# A nanobody against an AlpA family transcriptional regulator

The target was an AlpA family transcriptional regulator from Actinomycetota.

Target sequence: MAPQVELDDLLDAEQVAEVLGLSSRGAVSVYRRRYSDFPAPVLERSSGRCQLWARADVVAWGRSRQR

Starting nanobody, numbered sequentially along the chain: QVQLVESGGGLVQAGGSLRLSCAVSGRISDIVLMGWFRQAPGKEREFVATILVDNSITLYADSVKGRFTISRDTAKNMVFLQMNSLKIEDTALYYCAVKVEGESIRPGKVSSMDYWGQGTQVTVSS

Backbone model:
């Protein structure tokens, strides 16, 4: 059976920025390059311009940075 | 450019089942997600189900969870919607839709979809 998620469980780059409190999707790219443990997208196309992340991965990463 | 053709609609009694098919042709390599939407008389077009092409992750509207299943046949470039336990409120014109690569990807949003089929009618009677 294919994995099933909720609509709110997938984030594009702008939504990732919102969750992490970053200024823009451009800052997401900076974070991804800067932090080797930044979560990988679950979907990535177009040389990194077409991306979706799992909300759980992004939230978990954001929490780990706070502590 | 992508062409989508739906089939499999019809008249069915409540509690019954139907399987919708969508044949996808054209520039398929750019497609990142495929889905089903529906429009009941007098209502706005609404999300039903979507599947991500690269990893087969699925998403469903709350109203159809546990009753509908989206799937693909990648070899034949087809998308299916298995609809079980049909209710009168499932009566609608059902559309196949796809999203091609882009920076903004919102799987359940009508406005996010790039190409649409002509629709197939599903009518559920009591």
């Amino acid at each position: 059976m294919a994995p099933q998620v909720e609509l709110d469980d997938l984030l594009d780059a702008e939504q990732v920025a919102e969750v992490l409190g970053l200024s823009s999707r451009g800052a997401v790219s900076v974070y991804r390059r800067r932090y080797s443990d930044f979560p990988a997208p679950v979907l990535e196309r177009s040389s990194g311009r077409c991306q979706l992340w799992a909300r759980a991965d992004v939230v978990a990463w954001g929490r780990s940075r706070q502590r | 450019q992508v062409q989508l053709v739906e089939s499999g609609g019809g008249l069915v009694q409540a509690g019954g089942s139907l399987r919708l098919s969508c044949a996808v042709s054209g520039r398929i390599s750019d497609i990142v997600l495929m889905g089903w939407f529906r429009q009941a008389p007098g209502k706005e077009r609404e999300f039903v189900a979507t599947i991500l092409v690269d990893n087969s992750i699925t998403l469903y509207a709350d109203s159809v969870k546990g009753r509908f299943t989206i799937s693909r046949d990648t070899a034949k470039n087809m998308v299916f919607l298995q609809m079980n336990s049909l209710k009168i409120e499932d009566t609608a014109l059902y559309y196949c839709a796809v999203k091609v690569e882009g920076e903004s990807i919102r799987p359940g949003k009508v406005s996010s979809m790039d190409y649409w089929g002509q629709g197939t009618q599903v009518t559920v009677s009591s």

Every structure and binding outcome described here came from computation, not from experiment.

## The CDR2 and CDR3 contact surfaces

The first candidate, with Ser104Val and Gly108Gln in CDR3, was a far poorer predicted binder than the starting design. Ser104 had only grazed target Asp12, and Gly108 target Leu7. The variant could not be placed reliably, and such light contacts did not explain why.

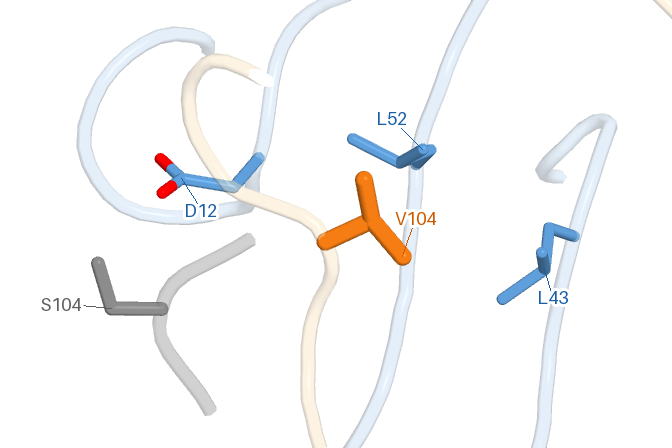
Ser104Val overlaid on the earlier pose, with the old side chain gray, the new one orange, and target Asp12, Leu43 and Leu52 blue. Only one of the repeated predictions is pictured each time, with dashes for its possible hydrogen bonds; the description keeps to bonds found in a majority of the models.

Leu52Phe with Gly102Lys also underperformed badly in silico, leaving the start as the running best. The binder's Leu52 had nestled against target Leu10, Leu43 and Leu52, while Gly102 lay beside target Arg49 and Cys50. No dependable pose emerged; the ring may have crowded the leucines, or Arg49 may have repelled the lysine.

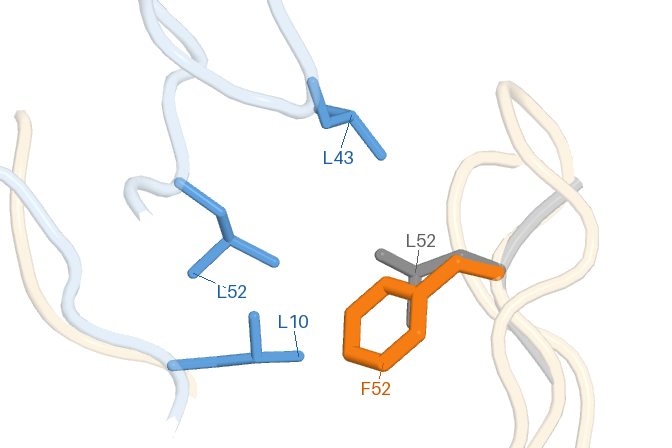
Binder Leu52Phe overlaid on the earlier pose, beside target Leu10, Leu43 and Leu52.

Ser56Gly, Leu59Ala and Glu103Tyr together far outperformed the start in silico and became the running best. In CDR3, Tyr103 gave up a salt bridge to target Arg25 but packed against both Arg25 and Arg49, as aromatic rings often do, and made a backbone hydrogen bond with Arg49. In CDR2, Ala59 kept target Val5 and Leu7 but lost Leu10, while position 56 stayed peripheral. No edit could be credited alone.

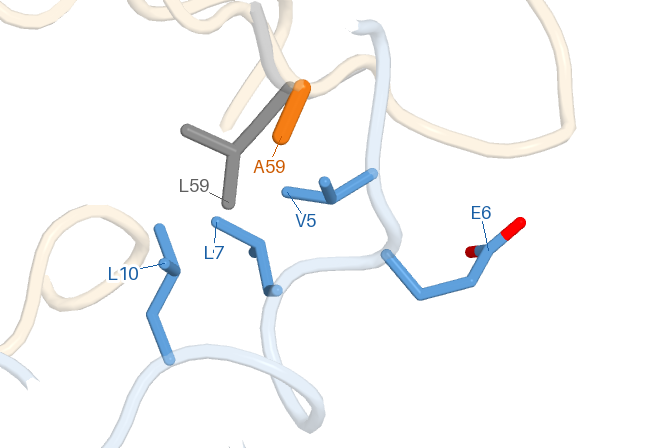
Leu59Ala beside target Val5, Glu6, Leu7 and Leu10.

The combination of Leu33Ser, Tyr103Asp and Val110Ala was predicted to be damaging. Asp103 formed a salt bridge with target Arg49 in place of the tyrosine's packing and backbone bond, and binder Ile105 lost its hydrogen bond to target Asp12. Packing may matter more than charge here, although the other edits, neither in steady contact, could have altered the loops.

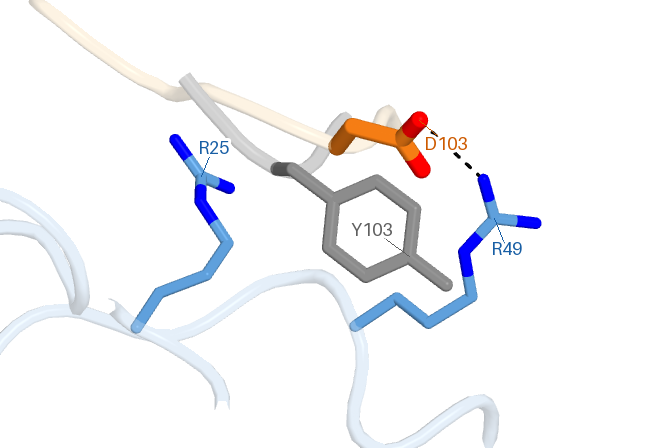
Tyr103Asp beside target Arg25 and Arg49.

Gly56Asp, Ala59Leu and Ile105Tyr gave a much poorer predicted binder, with no trustworthy pose. Ile105 had rested on target Cys50 and Leu52, where a tyrosine may have been too bulky. Leu59 had been accommodated in the starting complex, making it a less likely cause of the lost pose.

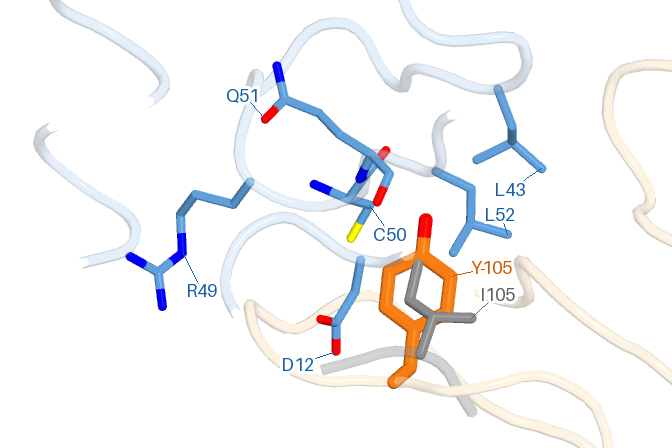
Ile105Tyr near target Asp12, Cys50 and Leu52.

Asp30Glu in CDR1 and Asp54Tyr in CDR2 were predicted to be severely damaging as a pair. Asp30 had only brushed target Arg45, but Asp54 had formed a salt bridge with it. Losing that charge pair was a plausible cause, though the new complex was too uncertain to interpret.

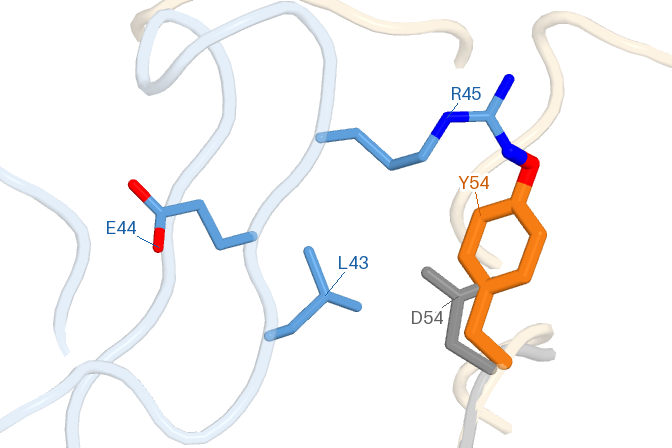
Asp54Tyr beside target Leu43, Glu44 and Arg45.

A candidate carrying Asp30Tyr, Asn55Ser and Pro107Tyr underperformed in silico. Tyr107 gained packing against target Val5, Leu7 and Leu10, but binder Ala59 lost Leu7. The shorter Ser55 dropped the hydrogen bond to the backbone of target Val42, which also lost contact with binder Ile57. With Tyr30 still marginal, the new packing apparently did not repay these losses.

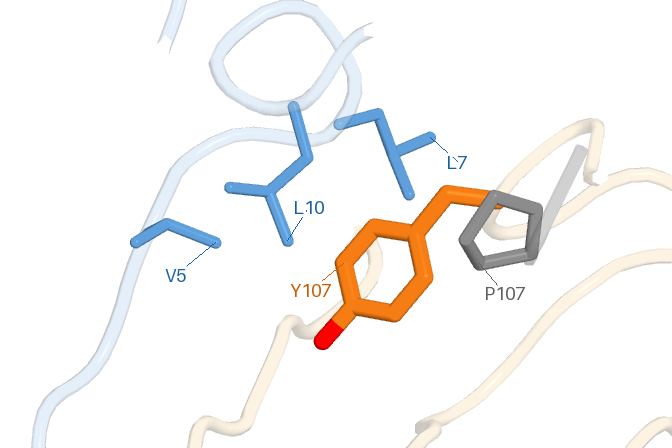
Pro107Tyr beside target Val5, Leu7 and Leu10.

Pairing Thr58Pro with Ile105Tyr produced a far poorer predicted binder that could not be positioned with confidence. Thr58 had made backbone hydrogen bonds with target Pro3 and Val5, and proline lacks the amide hydrogen such pairing uses. Tyr105 may again have crowded target Cys50 and Leu52.

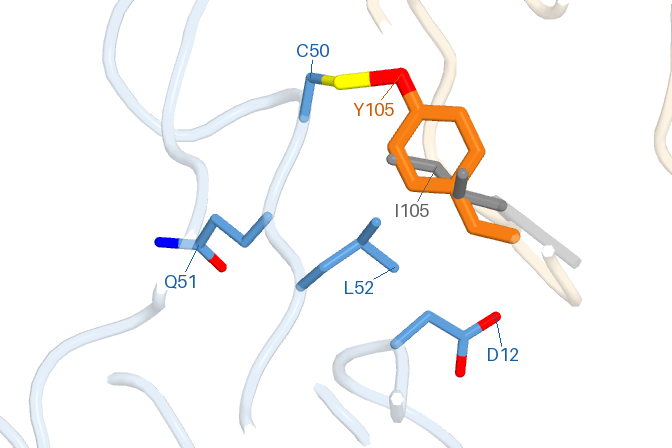
Ile105Tyr beside target Asp12, Cys50, Gln51 and Leu52.

## Around target Asp12 and Arg45

With Gly56Asp and Arg106Ile, the design underperformed heavily in silico. Arg106 had formed a salt bridge with target Asp12 and leaned on Gln15, whereas the short, nonpolar isoleucine made no lasting contact. The backbone bonds of binder Tyr103 and Ile105 also disappeared, suggesting that the arginine had helped seat CDR3. Asp56 remained peripheral.

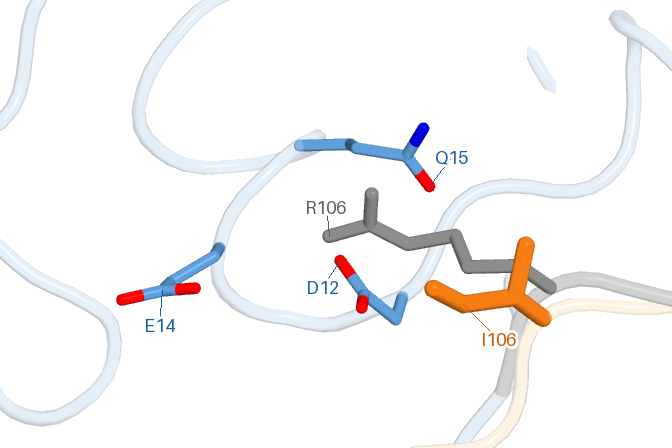
Arg106Ile beside target Asp12, Glu14 and Gln15.

Ile31Asp with Ile57Val was predicted to be highly damaging. Val57, one carbon smaller, kept target Pro3 and Val5 but no longer reached Val42. Asp31 retained the backbone bond to target Arg45 without forming a salt bridge, while binder Ser29 and Val32 lost their contacts with that arginine. Either edit could have been responsible.

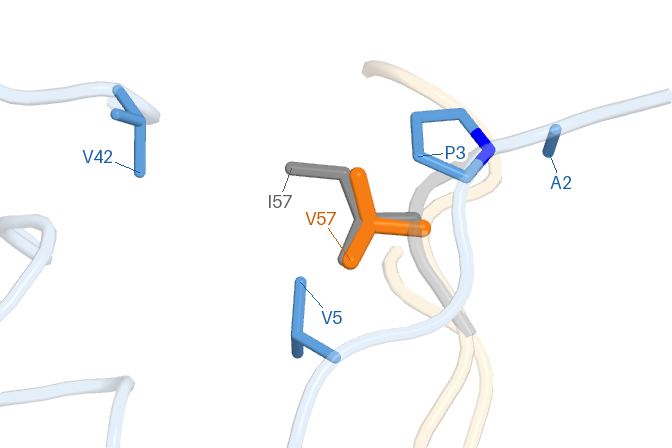
Ile57Val beside target Ala2, Pro3, Val5 and Val42.

Asp30Gln with Met113Tyr made a better predicted binder, and both edits joined the running best. Gln30 skimmed target Arg45 just as the aspartate had, and CDR3 position 113 had no steady target contact before or after. The contacts did not account for the gain.

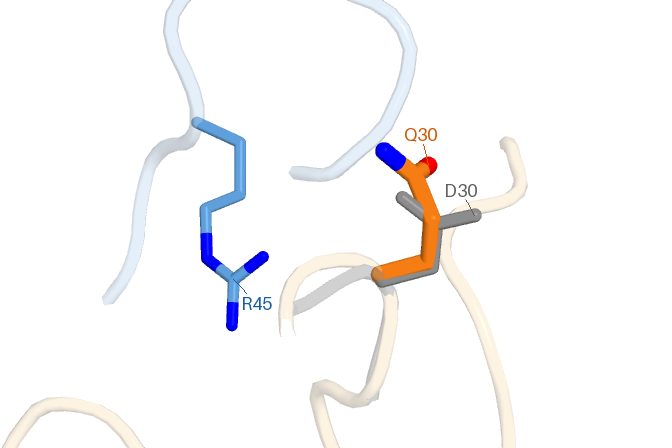
Asp30Gln beside target Arg45.

Asp54Glu, Gly56Thr and Tyr103Phe underperformed the new running best in silico. Phe103 preserved the contacts with target Arg25 and Arg49, so these did not require the hydroxyl. Glu54 kept the salt bridge to target Arg45 but lost packing on Leu43. The longer acid or the added side chain at 56 may have fitted less well.

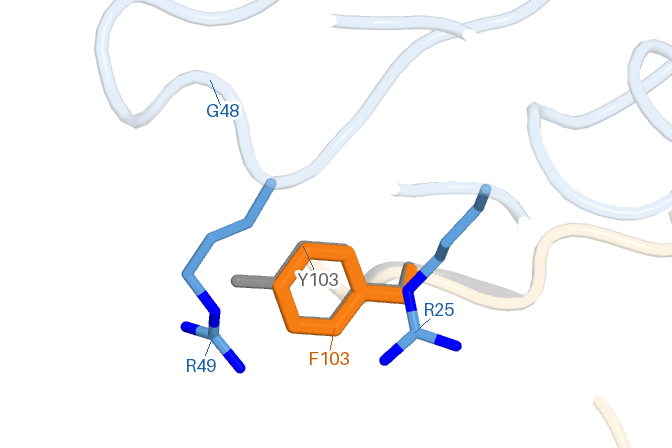
Tyr103Phe beside target Arg25, Gly48 and Arg49.

The candidate combining Asp54Gln, Glu101Tyr and Ile105Glu was a far poorer predicted binder. Both salt bridges to target Arg45 vanished: Gln54 bonded instead to the backbone of target Glu44, and Tyr101 found no stable partner. Glu105 lost the isoleucine's packing and backbone bond, perhaps because a carboxylate suited neither the nonpolar surface nor nearby target Asp12.

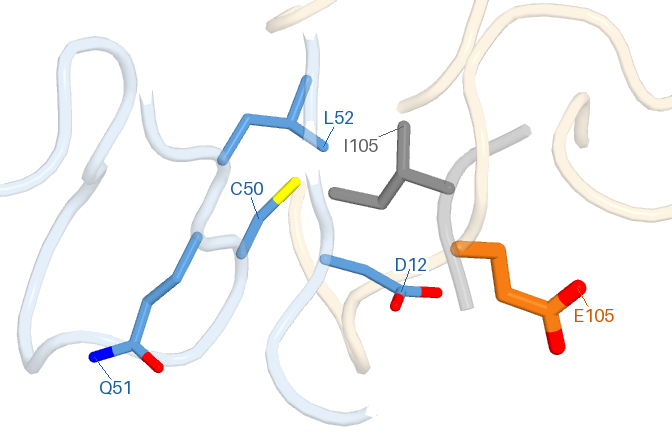
Ile105Glu beside target Asp12, Cys50, Gln51 and Leu52.

## The hydrophobic patch and its charged rim

Tyr103Leu and Gly108Phe together were predicted to be strongly damaging. Leu103 made a backbone hydrogen bond to target Arg25 but packed only on Arg49. Phe108 reached target Asp9, while binder Ala59 lost target Val5 and Leu7, and the Leu52 residues of the two chains parted. The added bulk may have lifted the nanobody off this patch.

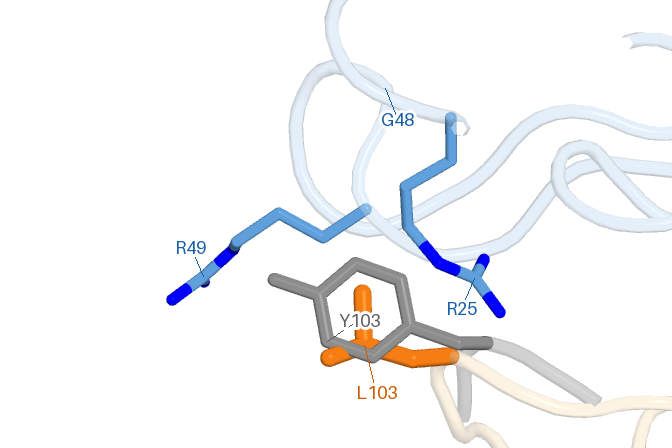
Tyr103Leu beside target Arg25, Gly48 and Arg49.

Gly56Asp, Gly102Leu and Tyr103Arg underperformed by a wide margin in silico and yielded no credible pose. Arg103 would have brought positive charge to target Arg25 and Arg49. Leu102 may also have lacked room where glycine had passed close to target Arg49 and Cys50.

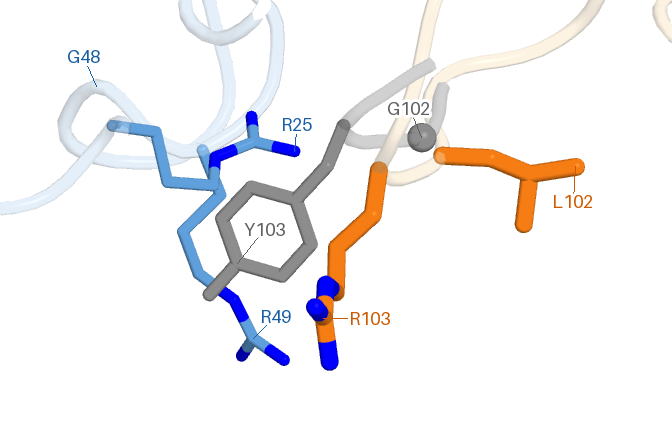
Tyr103Arg and Gly102Leu beside target Arg25, Gly48 and Arg49.

Leu52Asn with Gly56Val gave a much poorer predicted binder. Asn52 kept target Leu43 but lost target Leu52, consistent with a polar amide being ill suited to a leucine cluster. Val56 edged toward target Val42, whose hydrogen bond with binder Asn55 disappeared. New contacts from binder Ile57 and Thr58 evidently did not compensate.

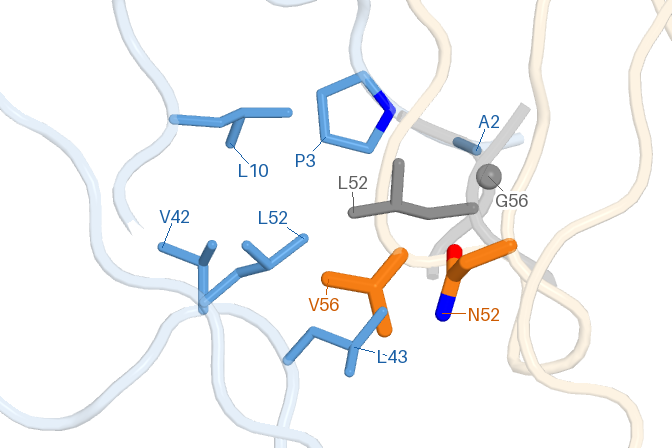
Binder Leu52Asn and Gly56Val near target Pro3, Val42, Leu43 and Leu52.

Ile31Trp and Met34Leu, both in CDR1, outperformed the running best in silico and were carried forward. Trp31 kept the backbone bond to target Arg45, and Leu34, like the methionine, had no steady target contact. Binder Val32 gained packing on target Leu43, while Glu101 lost a hydrogen bond to target Ser47. The benefit may have come indirectly, through the loop's shape.

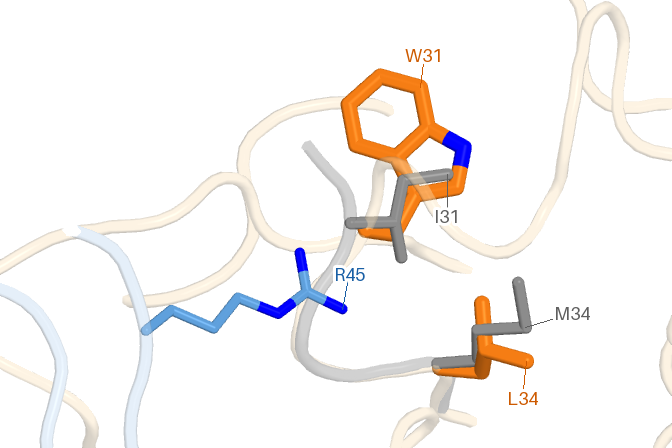
Ile31Trp and Met34Leu with target Arg45.

Ile57Lys with Arg106Tyr was predicted to be severely damaging and left the binding geometry unresolved. Ile57 had lain against nonpolar target Pro3, Val5 and Val42, a probably unfavorable setting for lysine. Arg106 had by then formed salt bridges with target Asp12 and Glu14, which tyrosine could not replace.

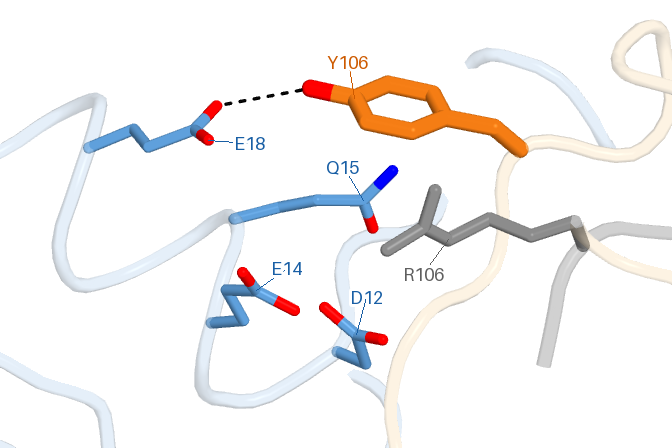
Arg106Tyr beside target Asp12, Glu14, Gln15 and Glu18.

## The interface as a whole

The best design carried Asp30Gln, Ile31Trp, Met34Leu, Ser56Gly, Leu59Ala, Glu103Tyr and Met113Tyr. It was a far better predicted binder than the start, with a confidently modelled interface.

Final sequence: QVQLVESGGGLVQAGGSLRLSCAVSGRISQWVLLGWFRQAPGKEREFVATILVDNGITAYADSVKGRFTISRDTAKNMVFLQMNSLKIEDTALYYCAVKVEGYSIRPGKVSSYDYWGQGTQVTVSS

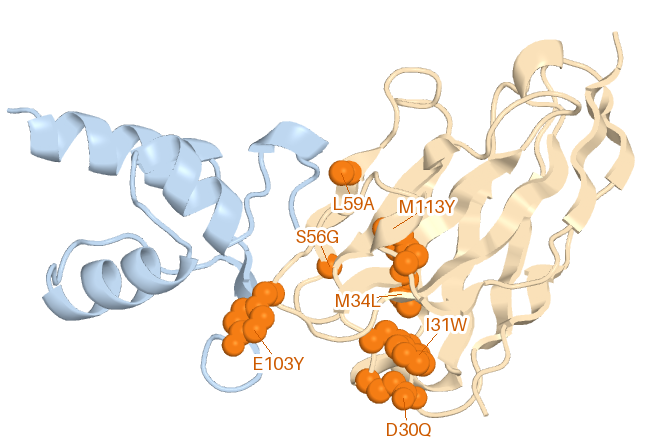
The final complex, with the target pale blue, the binder pale orange, and side chains that differ from the start as orange spheres.

Because edits always came in groups, the preferences at single positions remained inferences. The predictions favored surrounding target Arg45 with the binder's acidic Asp54 and Glu101 and the backbone of residues 29 to 31. They favored a positive Arg106 facing target Asp12 and Glu14, and an aromatic ring at 103 against target Arg25 and Arg49.

Over the target's hydrophobic surface, they favored modest aliphatic side chains: binder Val32, Leu52, Ile57, Ala59 and Ile105, with framework Phe47 covering target Leu7. Binder Asn55 and Thr58 supplied hydrogen bonds to the target's backbone. The changes to avoid, by these predictions, were removing the salt bridges at 54, 101 or 106, putting polar or aromatic residues at 52 or 105, shortening or charging Ile57, introducing proline at 58, and enlarging the glycines at 56, 102 and 108.